Antibody substitutions at an acidic surface of chorismate mutase

The binder covers a largely helical surface of a bacterial chorismate mutase, together with the adjoining loops. Glutamates and aspartates are plentiful here, interspersed with small hydrophobic side chains. The binder is an antibody Fv with a heavy and a light chain.

Target sequence: MAQCRGIRGATTADRNTAEDILEATRELLAVLIEVNEIAVDDVASVIFTTTPDLNATFPAVAAREYGWDGVPLICSHEMNVPGMLDHVVRVLIHVNTEKPASEIRHVYLRRARDLRPEWAYEPKTVAER

Starting design: VH: QVQLQESGPGLVKPSETLSLTCTVSGFSSRFFNIHWVRQAPGKGLEWLGVIFDNGNTKYNTPFTSRLTISVDTSKNQFSLKLSSVTAADTAVYYCARGRALAIDHWGQGTLVTVSS VL: EIVLTQSPDFQSVTPKEKVTITCRASQSVSFFFHWYQQKPDQSPKLLIKHIDVLESGIPSRFSGSGSGTDFTLTINSLEAEDAATYYCQQALYFPVTFGQGTKLEIK

Structure prediction before any mutation:
Amino acid sequence: MAQCRGIRGATTADRNTAEDILEATRELLAVLIEVNEIAVDDVASVIFTTTPDLNATFPAVAAREYGWDGVPLICSHEMNVPGMLDHVVRVLIHVNTEKPASEIRHVYLRRARDLRPEWAYEPKTVAER
Amino acid sequence: QVQLQESGPGLVKPSETLSLTCTVSGFSSRFFNIHWVRQAPGKGLEWLGVIFDNGNTKYNTPFTSRLTISVDTSKNQFSLKLSSVTAADTAVYYCARGRALAIDHWGQGTLVTVSS
Amino acid sequence: EIVLTQSPDFQSVTPKEKVTITCRASQSVSFFFHWYQQKPDQSPKLLIKHIDVLESGIPSRFSGSGSGTDFTLTINSLEAEDAATYYCQQALYFPVTFGQGTKLEIK
């Protein structure tokens, strides 16, 4: 029986530009889709956040490039806690899946790998699946 | 085992529509994207477009007005239609599958010759 | 559109030699960079995905490296069966693009 599972991801953009935000977000989504075997029709909702220093565009624009035009999603800034890593894009994806929570692969890329080292993505892990 | 097989007429007249079918098996197509790539004789690979599991498509810029990629999920079949063909459209046409746009399996390809 | 430029276009090589093929992207493509092998009269085959990860069944003499815009395919000890055309590919940006190909022939 399929259940709703949350999938988390995070990455960083090099600069506060639309190009860099979308490149980082597209990269993050591609890895999340690959390692979790996400079908578009199974995605229930998506929440993107950025640190306040990233405001040149909406990360959700990158999702349209993956065919997620009809997926419910929102973008927001995250809590502005002093000392937090800058230029961060985060995503929370809710999917309907038969995978148990233990098989869900959260993905942290680029400088965001320092926030959750246990979720730091390595390309070699993708090949072994 | 994963298998993709292209089929369709090998000869198409100029100005007509090239129509190909890709039949897939050995995997659930709803977890993959299907790409079409072509290769003119003696030339390199040219990406034509992709269809996602929800039916959305992306086409290479030169083909946006002539190309239609579609799916019939009840038959595990994908279709390519390229209208108004010329001799420049003579090529081997491949269908292929991918997930995050890495193409991991290719069909055998089918040669389509555009000649009057 | 991202242009991928391979070098060399053609190389005649001796068995057992080390072969290096390069691919330069017109802008960064991250790890959405792949290598394909196409033998004569065959369809392309995924060789290396994500810059440096060998696809299942690919001999260990093949390796990939690179980052950003500069990528390299290496065959450490060429075998006769490696005579083929090699293509790089980026898949981060639409349209998906391939390099022009590098043809390896055996001397």

Binder residues are marked heavy or light, and numbering runs sequentially along each chain, without an antibody numbering scheme. However plausible they look, the structures and binding effects described here are all computed, and none has been measured.

1. How would you characterise the effect of light p.Asp52Ser on binding? It is favourable: predicted binding improves. In CDR-L2, the aspartate only grazes target Lys124, while the serine brushes target Lys124, Thr125 and Val126. Elsewhere, light Phe32 loses its contact with target Glu27. Such faint contacts do not explain the gain, although shedding a negative charge may help against an acidic target. The serine is carried forward in the best design so far.

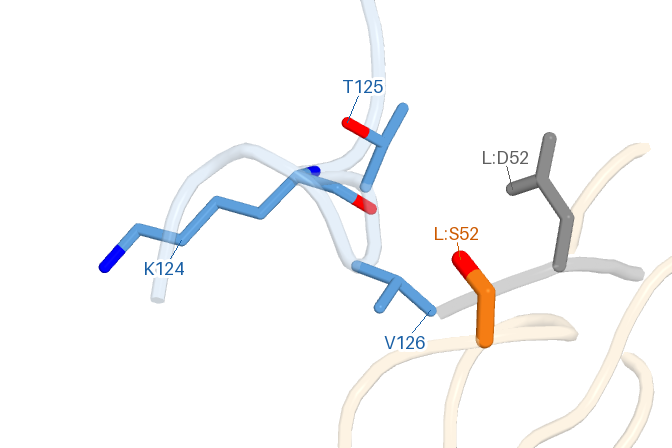
Light p.Asp52Ser is shown near target Lys124, Thr125 and Val126, with the old side chain in gray, the new one in orange and target residues in blue. Throughout, dashed lines are the polar contacts of just the one model drawn; only those that persist from model to model count as bonds in the text.

2. Is heavy p.Asn54Leu an improvement over the best design so far? No, it is predicted to be a long step backward. This CDR-H2 asparagine rests against target Val40 and hydrogen-bonds to the backbone of target Gly67. The leucine design cannot be placed reliably on the target, so its contacts are unknown. Leucine is similar in size but has no amide, which makes loss of the hydrogen bond a likely cause. Asparagine stays.

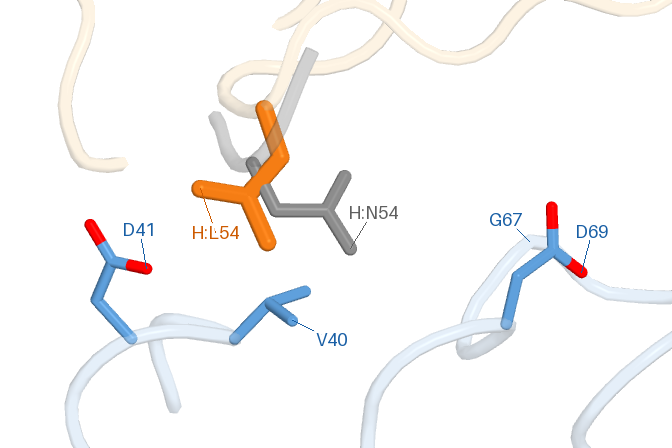
Heavy p.Asn54Leu is shown with target Val40, Asp41, Gly67 and Asp69.

3. Does light p.Ser30Asp leave affinity intact? No, predicted affinity drops sharply. The serine, in CDR-L1, lies against target Glu27 and forms a hydrogen bond with it. No trustworthy arrangement of the complex emerges with aspartate. A reasonable inference is that a carboxylate in place of the hydroxyl repels the glutamate it faces. The substitution is set aside.

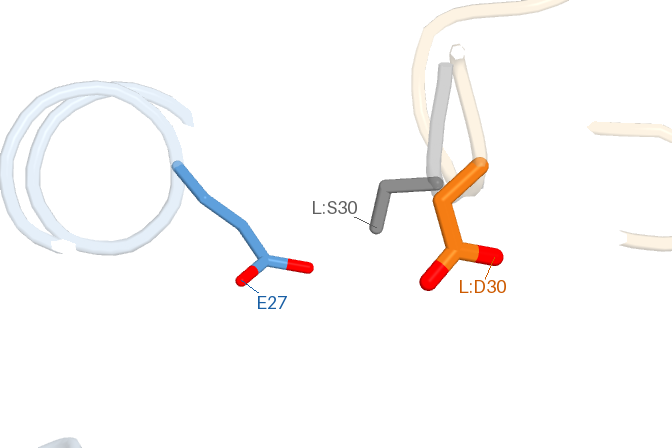
Light p.Ser30Asp is shown beside target Glu27, with the variant laid onto the earlier design's pose.

4. Can light p.Phe32His be regarded as beneficial for engaging the target? No, it is computed to be detrimental. The CDR-L1 phenylalanine covers target Ala30 and Val31, whereas histidine keeps only the alanine contact. A new contact between light Phe31 and target Glu27 does not make up the difference. The polar imidazole ring is probably a poorer partner for this hydrophobic patch of helix, and it is not adopted.

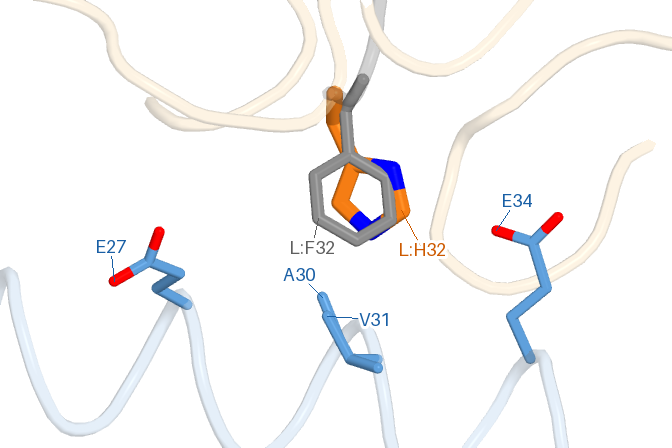
Light p.Phe32His is shown with target Glu27, Ala30, Val31 and Glu34.

5. Up, down or flat: where does binding go with heavy p.Phe31Ile? Down, and by a wide predicted margin. In CDR-H1, the phenylalanine sits against Ala39 in a target loop. The isoleucine design has no dependable placement to compare. Both side chains are hydrophobic, so the ring's reach or shape may matter, but this modest contact hardly accounts for so large a loss. Phenylalanine is retained.

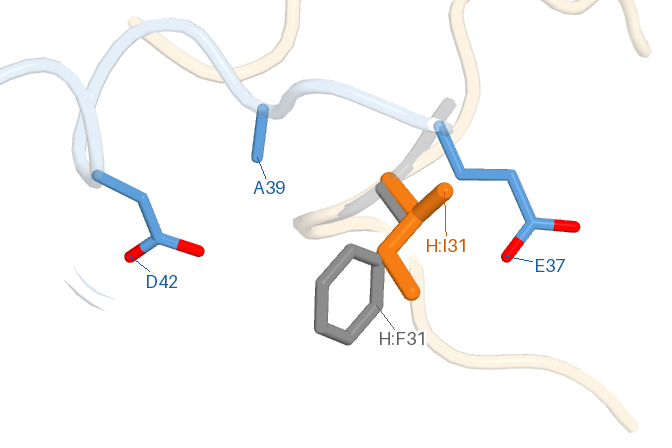
Heavy p.Phe31Ile is shown with target Glu37, Ala39 and Asp42.

6. In which direction does affinity move with heavy p.Asn56Tyr? It is predicted to move steeply downward. The asparagine, in CDR-H2, hydrogen-bonds to the backbone of target Gly67. With tyrosine, the binder's position on the target becomes uncertain. A short amide seems suited to this close approach, where a bulky ring would carry its polar group much farther out. The best design so far is unchanged.

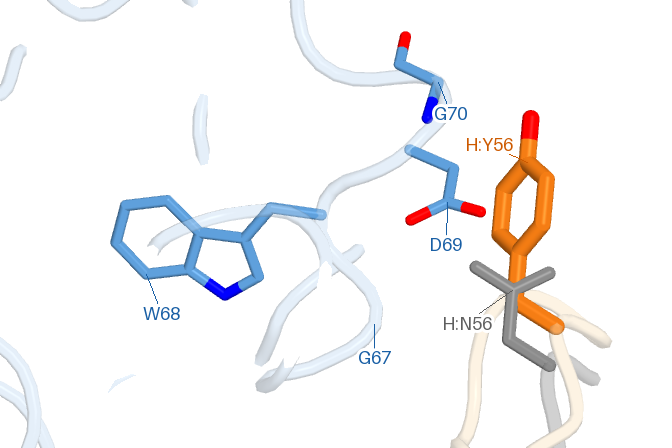
Heavy p.Asn56Tyr is shown with target Gly67, Trp68, Asp69 and Gly70.

7. What is the effect of heavy p.Arg99Gly on binding? It is unfavourable: modelled binding suffers. The CDR-H3 arginine lies along target Glu34 and Glu37, while glycine makes no lasting contact. Neighbouring heavy Ala100 gains a backbone hydrogen bond to target Glu34, without rescuing the design. Removing a long, positive side chain from these acidic residues is the likely cost, and glycine may also loosen the loop. Arginine stays.

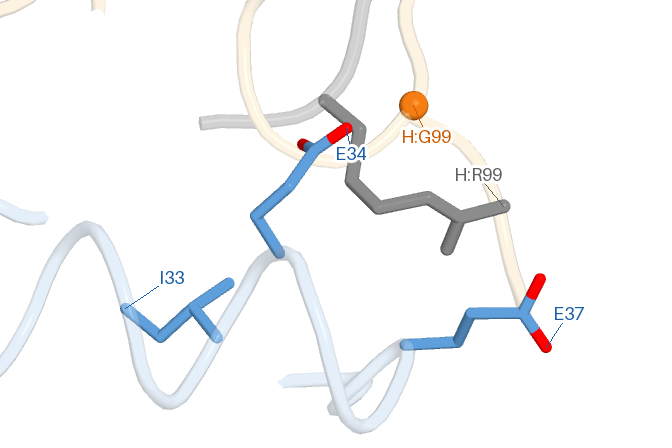
Heavy p.Arg99Gly is shown with target Ile33, Glu34 and Glu37.

8. Is light p.Phe32Ile an improvement over the best design so far? Yes, it is a predicted improvement. Where phenylalanine presses on target Ala30 and Val31, isoleucine merely skims target Glu27 and Ala30. The added contacts appear in CDR-H3: heavy Ala100 gains a backbone hydrogen bond to target Glu34, and heavy Leu101 settles against target Ala30 and Glu34. Light His50, meanwhile, loses contact with that glutamate. A smaller side chain that remains hydrophobic may give the heavy loop room to approach the helix. Isoleucine joins light Ser52 in the best design so far.

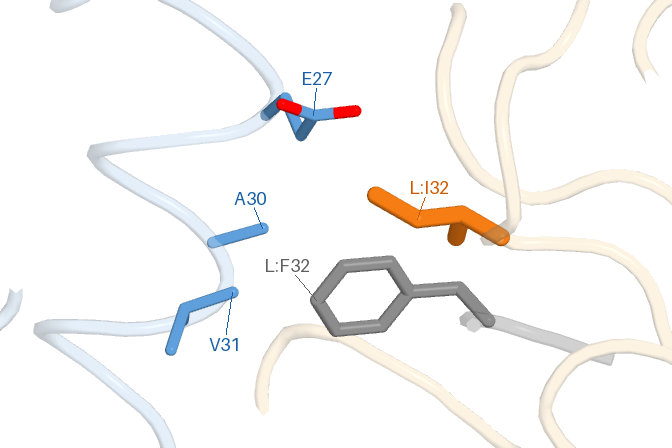
Light p.Phe32Ile is shown with target Glu27, Ala30 and Val31.

9. Does heavy p.Ala100Met leave affinity intact? No, computed affinity drops. This CDR-H3 alanine now nestles against target Ala30, Ile33 and Tyr66, with its backbone hydrogen-bonded to target Glu34. Methionine touches target Ala30 and Glu34 but gives up the other contacts and the hydrogen bond. The longer side chain probably keeps the loop from sitting as closely, and alanine is retained.

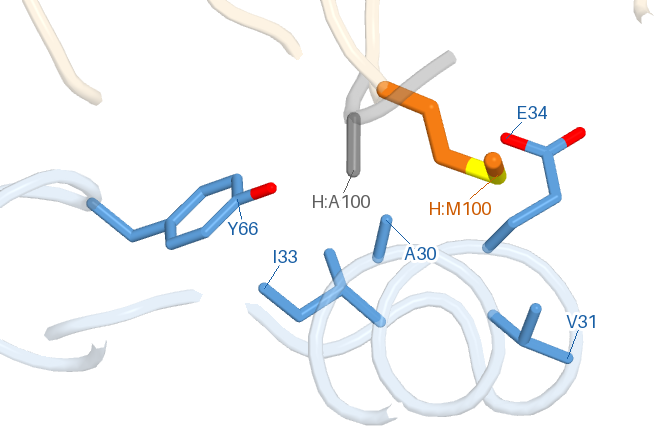
Heavy p.Ala100Met is shown with target Ala30, Val31, Ile33, Glu34 and Tyr66.

10. Can heavy p.Arg99Gly be regarded as beneficial now that light Ile32 is present? No, it is predicted to be highly detrimental. In this setting, the arginine lies against target Ile33, Glu34 and Glu37, forms salt bridges with both glutamates, and hydrogen-bonds to the backbone of Glu34. Glycine keeps none of this, and heavy Ala100 also loses its backbone hydrogen bond. New hydrogen bonds from light His50 to target Glu34 and Tyr121 do not compensate. The penalty is greater than in design 7, plausibly because the arginine is now more fully engaged. It stays in place.

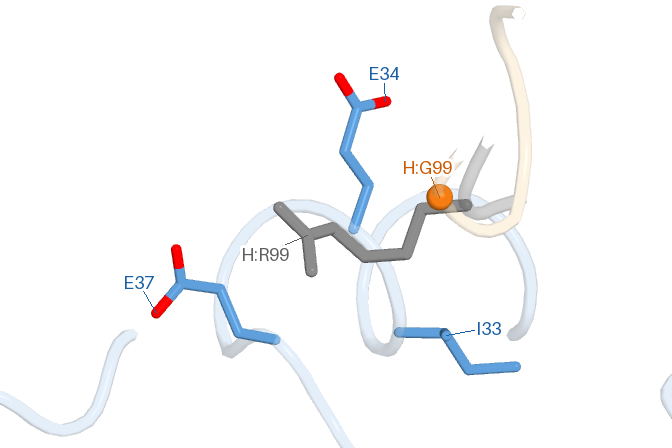
Heavy p.Arg99Gly is shown beside target Ile33, Glu34 and Glu37.

11. Up, down or flat: how does heavy p.Asn56Asp affect binding? Predicted binding goes far down. Asparagine's hydrogen bond to the backbone of target Gly67 disappears, and the aspartate sits close to the like charge of target Asp69. Because the side chains have nearly the same shape, the loss probably comes from trading a hydrogen-bond donor for a repelling charge. Together with design 6, this suggests that both size and chemistry matter here. Asparagine is kept.

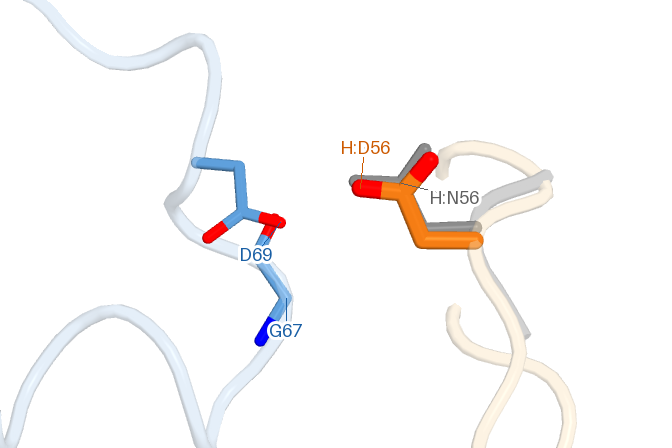
Heavy p.Asn56Asp is shown with target Gly67 and Asp69.

12. Which way does affinity move with light p.Tyr93Glu? It is expected to move sharply downward. The CDR-L3 tyrosine leans on target Arg26. Glutamate finds no stable partner, and the binder takes up a different pose. Although pairing with the arginine might seem possible, target Glu23 and Glu27 are close by and may repel another acid. The changed pose makes it hard to separate that effect from loss of the ring. Tyrosine remains.

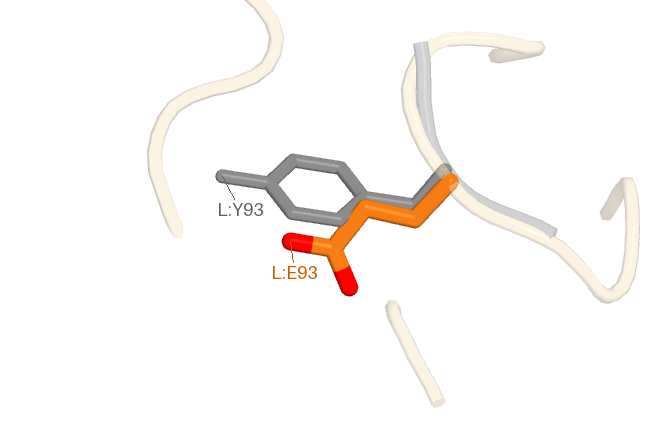
Light p.Tyr93Glu is shown with the old binder laid onto the new pose and no target residue close enough to be drawn.

13. How would you characterise the effect of light p.Ile32Tyr? It is strongly unfavourable for predicted binding. Isoleucine only brushes target Glu27 and Ala30, whereas tyrosine presses on both and hydrogen-bonds to the backbone of target Glu27 and Val31. Target Glu23 gains a hydrogen bond with light Tyr93 and loses one with light Ser28, and heavy Asp53 comes near the like charge of target Asp41. The richer local contacts do not explain the loss. Since isoleucine also outranks phenylalanine, which outranks histidine, a ring here may hinder the fit of the wider interface, especially if it is polar. Isoleucine stays.

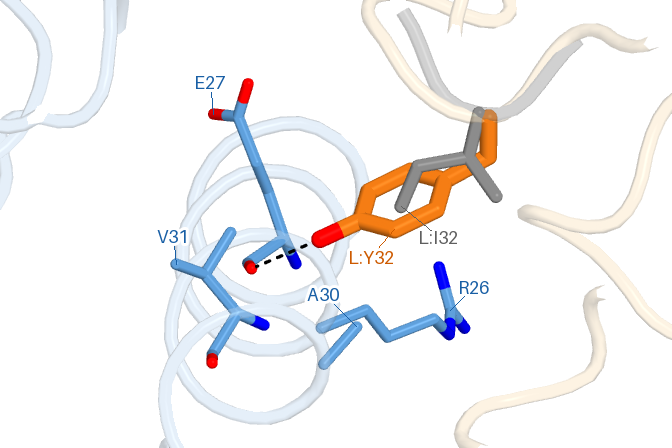
Light p.Ile32Tyr is shown with target Arg26, Glu27, Ala30 and Val31.

14. Is heavy p.Ala102Thr an improvement over the best design so far? Yes, modelled binding improves. The CDR-H3 alanine has no persistent contact with the target, while threonine brings a hydroxyl and hydrogen-bonds to target Glu34. The pose also shifts. Heavy Asn56 now rests against target Gly67 and hydrogen-bonds to the backbone of target Asp69, and heavy Lys58 forms a salt bridge with target Glu65. In exchange, heavy Phe31 leaves target Ala39, and heavy Arg99 loses its packing and salt bridge with target Glu34. The gain may reflect both the new hydrogen bond and this resettling. Threonine is carried forward.

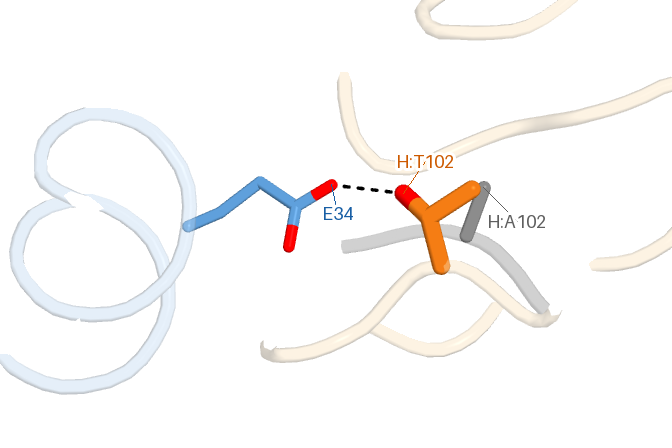
Heavy p.Ala102Thr is shown with target Glu34, with the old binder laid onto the new pose.

Design 14 is the best overall. It combines light p.Asp52Ser, light p.Phe32Ile and heavy p.Ala102Thr, has a confidently modelled interface, and is predicted to bind far better than the starting design.

Final design: VH: QVQLQESGPGLVKPSETLSLTCTVSGFSSRFFNIHWVRQAPGKGLEWLGVIFDNGNTKYNTPFTSRLTISVDTSKNQFSLKLSSVTAADTAVYYCARGRALTIDHWGQGTLVTVSS VL: EIVLTQSPDFQSVTPKEKVTITCRASQSVSFIFHWYQQKPDQSPKLLIKHISVLESGIPSRFSGSGSGTDFTLTINSLEAEDAATYYCQQALYFPVTFGQGTKLEIK

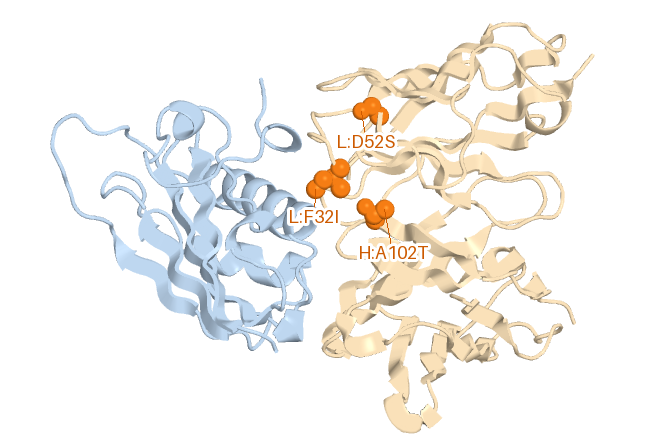
The whole final complex is shown with the target in pale blue, the binder in pale orange and the side chains that differ from the start as orange spheres.

Against this target, the predictions favour hydrogen-bond donors and positive charges facing the acidic side chains. In CDR-H3, that means arginine at heavy 99 for target Glu37 and threonine at heavy 102 for target Glu34. Heavy Arg30 and Lys58 add salt bridges to target Asp42 and Glu65, though neither position is varied here. In CDR-H2, short neutral amides at heavy 54 and 56 suit the target backbone around Gly67.

Along the target helix around Ala30, the predictions favour compact hydrophobic side chains: alanine at heavy 100 and isoleucine at light 32, which appears to leave room for heavy Leu101. Serine is preferred to aspartate at light 30 and 52. Aromatic rings at light 93 and heavy 31 each outrank the one alternative tried, although the final contacts do not explain the preference at heavy 31.

The changes to avoid, on these predictions, are new negative charges near the target's acids, loss of the CDR-H2 amides or heavy Arg99, a long side chain at heavy 100, and a ring at light 32, even one that makes more contacts of its own.